# A nanobody against an AraC-like protein

A phenylalanine sits in a loop of our target, beside helices bearing tyrosines, lysines and acidic side chains. The target is an AraC-like DNA-binding protein from Pedobacter cryoconitis, possibly just one domain of it.

Target sequence: MYGGGQEIKCSTMKNSESYNTMLLNRLLIFIEANIRDTSLNATVICDHLGVSRTVLYVRLRNSTCQTLHEFIKSVRLKRSLLLLQEERLNIGQIAYEVGFSSHSYFDRCFVDYFGFRPKDYSLNKPIVKKEAWN

Starting nanobody: QVQLVESGGGLVQPGGSLRLSCVDSRSLFSFSTVNWYRQAPGKERELVAALFEGAAPYYADSVKGRFTISRDNAKNTVYLQMRDLKPEDTAVYYCNLKLSVSRSRDPWGQGTQVTVSS

Every structure and effect here is a model's prediction, plausible but untested by experiment. Numbering runs sequentially along each chain, without an antibody scheme. Each mutant was built on the best design so far, the parent, and compared with it.

## CDR2 and the loop around Phe116

We begin with p.Tyr58Arg and p.Ser100Gly, which greatly reduced predicted binding. In the parent, Tyr58 of CDR2 lay against the target's Phe116, Tyr121 and Asn124, while Ser100 of CDR3 met its Gln66. The mutant had no reliable pose, perhaps because charged, flexible arginine replaced a ring poorly on that aromatic surface.

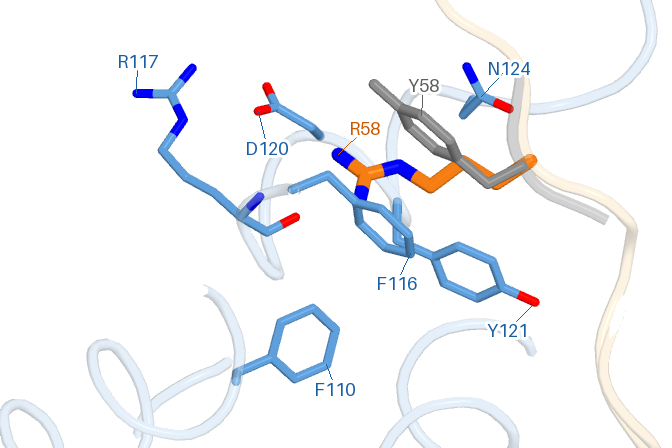
The p.Tyr58Arg edit, overlaid on the parent's pose near target Phe116 and Tyr121, with the old side chain gray, the new orange and target residues blue. In every panel, a dashed line is a polar contact in that particular model; some don't hold up in repeat predictions, and the text doesn't count them.

Next, p.Tyr58Asn with p.Leu99Phe was predicted to be strongly deleterious. Asparagine offered little surface to cover Phe116, and phenylalanine added bulk where the CDR3 backbone had hydrogen-bonded to the target's Gln66. With no dependable placement of the nanobody, either remained suspect.

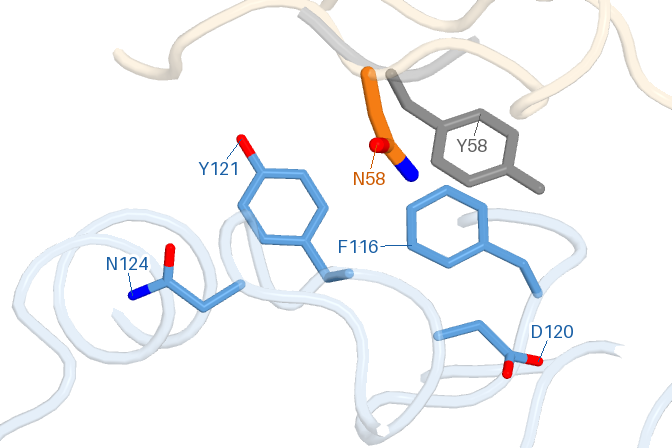
The p.Tyr58Asn edit beside target Phe116, Tyr121 and Asn124.

With p.Arg26Gly and p.Tyr58Pro, predicted binding fell sharply, and the docking was uncertain. Arg26 of CDR1 had only grazed the target's Ser11, so losing Tyr58's aromatic packing seemed the likelier cause.

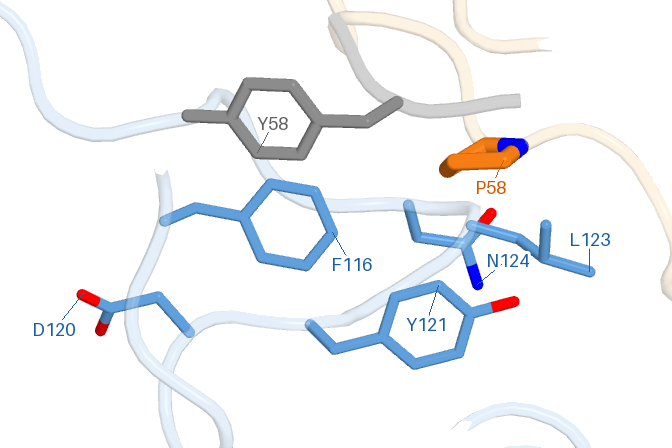
The p.Tyr58Pro edit beside target Phe116, Asp120 and Tyr121.

## The helical face and its neighbours

The pair p.Val101Pro and p.Arg105His, both in CDR3, improved predicted binding and gave us a new parent. Proline kept valine's place against the target's Glu70, Lys73, Ser74 and Tyr113, and neither residue at 105 made lasting contact. The nanobody's Thr33 also gained packing on Phe114. Proline may have steadied the loop, though its effect was not isolated.

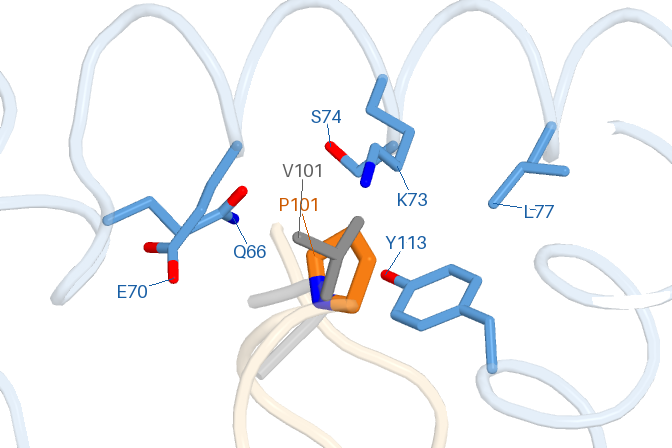
The p.Val101Pro edit among target Glu70, Lys73, Ser74 and Tyr113.

Back in CDR2, p.Phe52Ile with p.Ala56Trp was predicted to be deleterious. Isoleucine retained the target's Leu81 and Phe114 but lost Phe116 and Tyr121. Tryptophan kept alanine's backbone hydrogen bonds to Gln85 and Tyr121, and added packing on those residues, Lys125 and Pro126. Apparently the added surface could not replace the ring at 52, or carried its own cost.

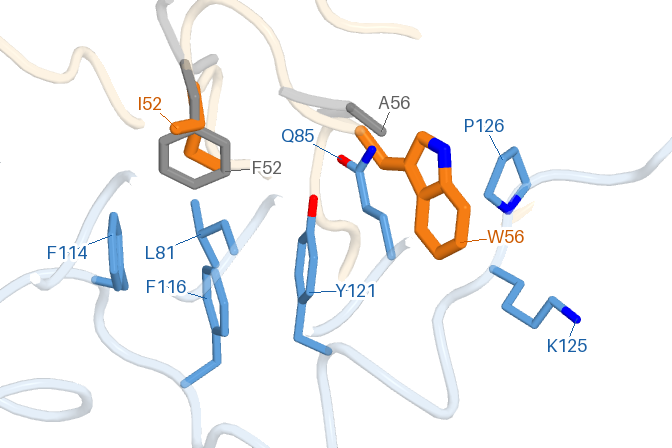
The p.Ala56Trp and p.Phe52Ile edits near target Leu81, Phe114 and Tyr121.

Combining p.Phe52Tyr with p.Tyr58Asn left predicted binding much reduced. Both original rings had rested on the target's Phe116 and Tyr121, and no convincing pose remained. Because Asn58 had accompanied such a loss before, this said little about the extra hydroxyl at 52.

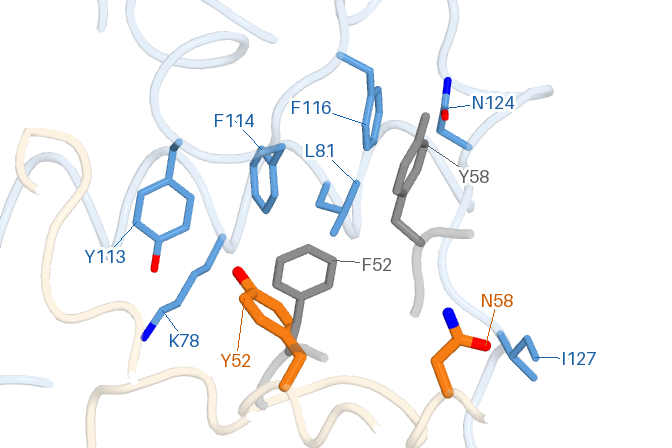
The p.Phe52Tyr and p.Tyr58Asn edits near target Leu81, Phe114 and Phe116.

For p.Ser102Thr with p.Arg103Ser in CDR3, the prediction was neutral, and the parent stayed. Threonine preserved serine's hydroxyl, its hydrogen bond to the target's Glu70 and its packing there. Position 103 merely went from brushing Cys65 to brushing Glu70.

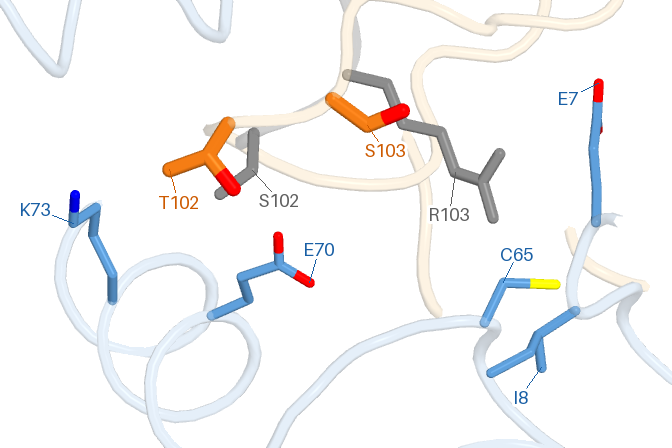
The p.Ser102Thr and p.Arg103Ser edits near target Cys65, Glu70 and Lys73.

Predicted binding was essentially unchanged by p.Gly54Lys and p.Leu99Met, and neither was kept. Lysine in CDR2 reached the target's Leu82, while methionine added Thr64 to leucine's Cys65 contact and retained the backbone bond to Gln66. Possibly offsetting this, the nanobody's Thr33 lost Phe114 and its Phe52 lost Tyr121.

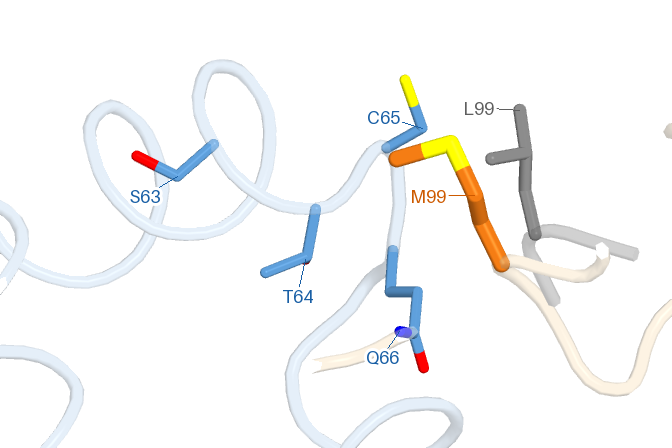
The p.Leu99Met edit beside target Thr64, Cys65 and Gln66.

Then came p.Ala56Ile and the reversion p.Pro101Val, which reduced predicted binding. Valine touched the same target residues as proline, and isoleucine added packing on Gln85 and Pro126 while keeping the backbone bonds. The contacts did not explain the decline, although bulk at 56 had accompanied one before.

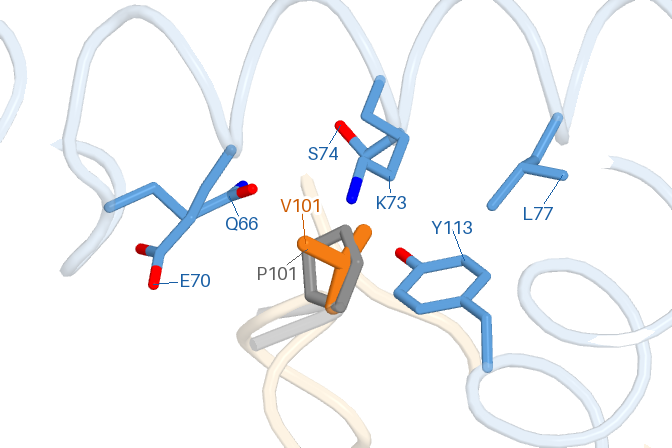
The p.Pro101Val edit near target Glu70, Ser74 and Tyr113.

## CDR1 and the surface around Tyr113

Pairing p.Thr33Asn with p.Pro101Val was predicted to be neutral, so the parent stood. Asparagine in CDR1 lay on the target's Tyr113 and Phe114 as threonine had, and position 101 kept its neighbours. Proline therefore looked dispensable, and Ile56 the likelier liability in the previous mutant, unless Asn33 was compensating.

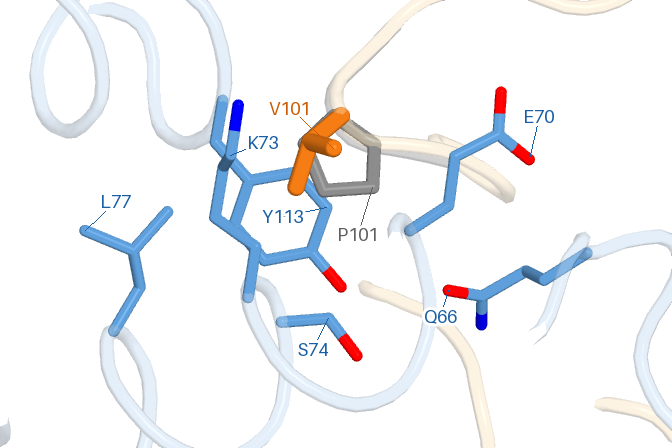
The p.Pro101Val edit with target Lys73, Leu77 and Tyr113.

The CDR1 edits p.Ser30Arg and p.Thr33Val were predicted to be beneficial, and both were carried forward. Serine had scarcely reached the target's Lys78, whereas arginine hydrogen-bonded to its Asn25. Valine replaced threonine's hydroxyl with a methyl, plausibly a better match for Tyr113 and Phe114. Elsewhere, the nanobody's Leu28 gained packing on Cys65, its Ser100 met Glu70, and its Arg103 formed a salt bridge with that glutamate. Neither edit could claim sole credit.

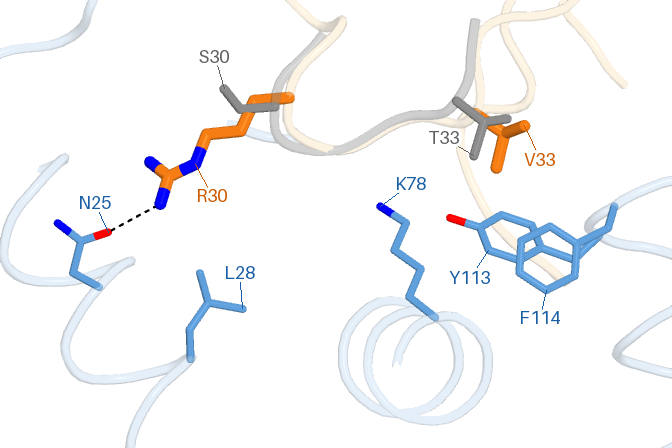
The p.Thr33Val and p.Ser30Arg edits near target Asn25, Tyr113 and Phe114.

With p.Ser32Asp and p.Tyr58Leu came a large reduction in predicted binding. Where serine had hardly touched the target, aspartate formed a salt bridge with Lys78 and a hydrogen bond to Tyr113. Leucine kept Phe116 and Tyr121 but lost Asn124. The pose moved, however, and CDR1 lost its contacts with the target's Cys65, Asn25 and Leu24. An attractive new charge pair was no guarantee of a better interface.

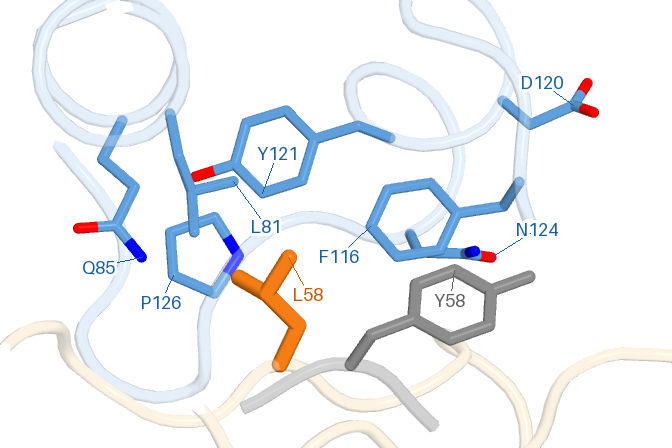
The p.Tyr58Leu edit beside target Phe116, Tyr121 and Asn124.

The mutant carrying p.Phe31Tyr and p.Phe52Lys was predicted to be highly deleterious. Phe31 had nestled against the target's Leu24, Thr64 and Phe71, and Phe52 against its Leu81, Phe114 and Phe116. No trustworthy pose emerged, suggesting that the hydroxyl, the charge or both were unwelcome on these largely nonpolar patches.

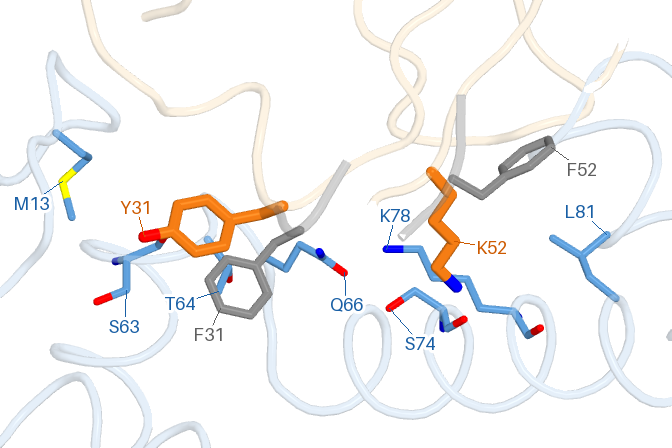
The p.Phe31Tyr and p.Phe52Lys edits, overlaid on the parent's pose near target Thr64, Lys78 and Leu81.

## Phe116 and the CDR3 contacts

Predicted binding improved with p.Pro57Val and p.Ser100Gly, and this mutant became the parent. Proline in CDR2 had skimmed the target's Tyr121 and Asn124, while valine set its nonpolar side chain on Phe116. Glycine gave up serine's packing and its hydrogen bond to Glu70, perhaps freeing the loop.

The nanobody repositioned, bringing its Phe29 onto the target's Asn62, Thr64 and Cys65, while other CDR1 residues released Cys65, Asn25 and Leu24. Since glycine was tolerated here, Arg58 looked more responsible for the first mutant's result, though the parents differed.

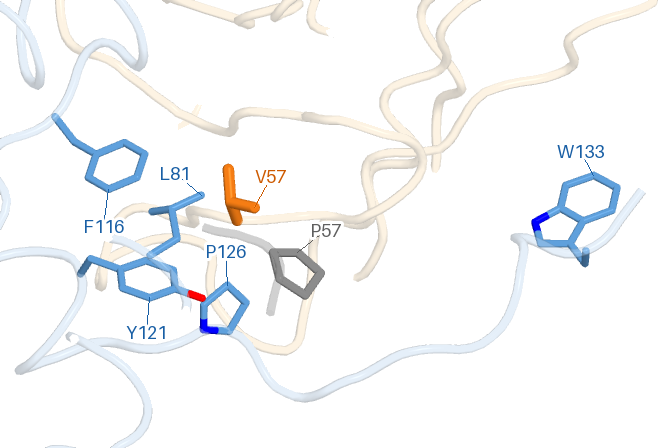
The p.Pro57Val edit near target Phe116, Tyr121 and Pro126.

For p.Tyr58Trp with p.Ser102Asp, predicted binding was greatly reduced. Tryptophan added the target's Tyr121 to the existing Phe116 contact. Aspartate made a salt bridge to Lys73, replacing serine's hydrogen bond there, but lost the backbone bond to Asp112. The pose changed, and the nanobody's Phe29 lost its packing. The larger ring, or a negative charge near Asp112, may have displaced it.

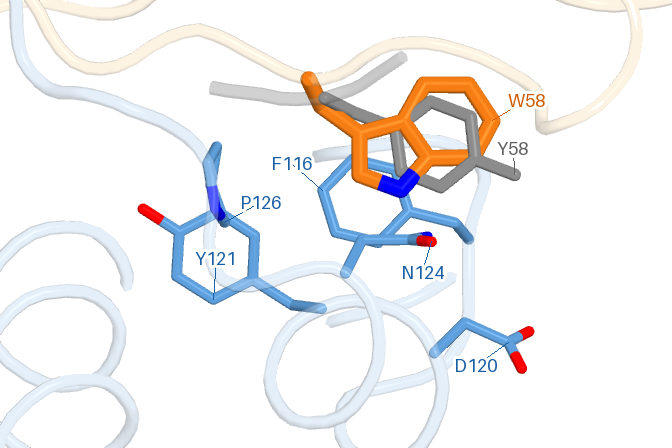
The p.Tyr58Trp edit beside target Phe116, Asp120 and Tyr121.

## The whole interface

The best design carried p.Ser30Arg, p.Thr33Val, p.Pro57Val, p.Ser100Gly, p.Val101Pro and p.Arg105His. Its predicted binding was greatly improved over the start, with a confidently modelled interface.

Final nanobody: QVQLVESGGGLVQPGGSLRLSCVDSRSLFRFSVVNWYRQAPGKERELVAALFEGAAVYYADSVKGRFTISRDNAKNTVYLQMRDLKPEDTAVYYCNLKLGPSRSHDPWGQGTQVTVSS

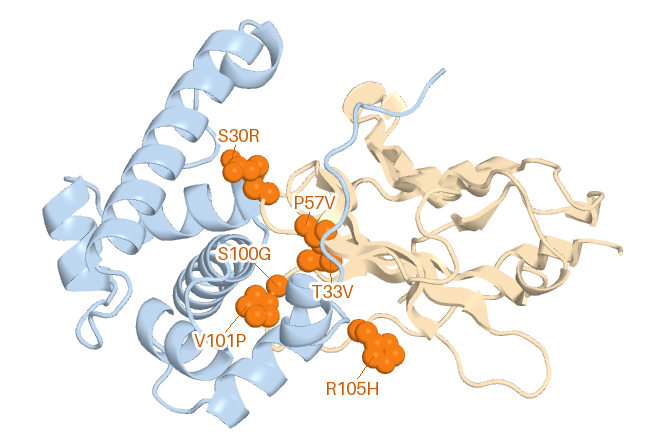
The final complex, with the target pale blue, the nanobody pale orange and side chains differing from the start as orange spheres.

So what did this target want? The predictions favored aromatic and nonpolar cover. The nanobody's Phe31 ended against the target's Leu28, Phe71 and Val75, and its Phe29 against Thr64 and Cys65. Phe52 covered Leu81, Tyr113 and Phe114, with compact Val33 sharing those rings, while Leu47, Val57 and Tyr58 gathered around Phe116.

In CDR3, they favored a compact residue at 101 against the helix, and polar partners around it: the nanobody's Lys98 for Asp112, its Ser102 for Lys73, and its Arg103 for Glu70.

They argued against replacing Tyr58, since every mutant that did so had much weaker predicted binding, though always alongside another edit. More tentatively, they discouraged replacing Phe31 or Phe52, adding bulk at 56, and accepting new salt bridges at the expense of the packing in CDR1.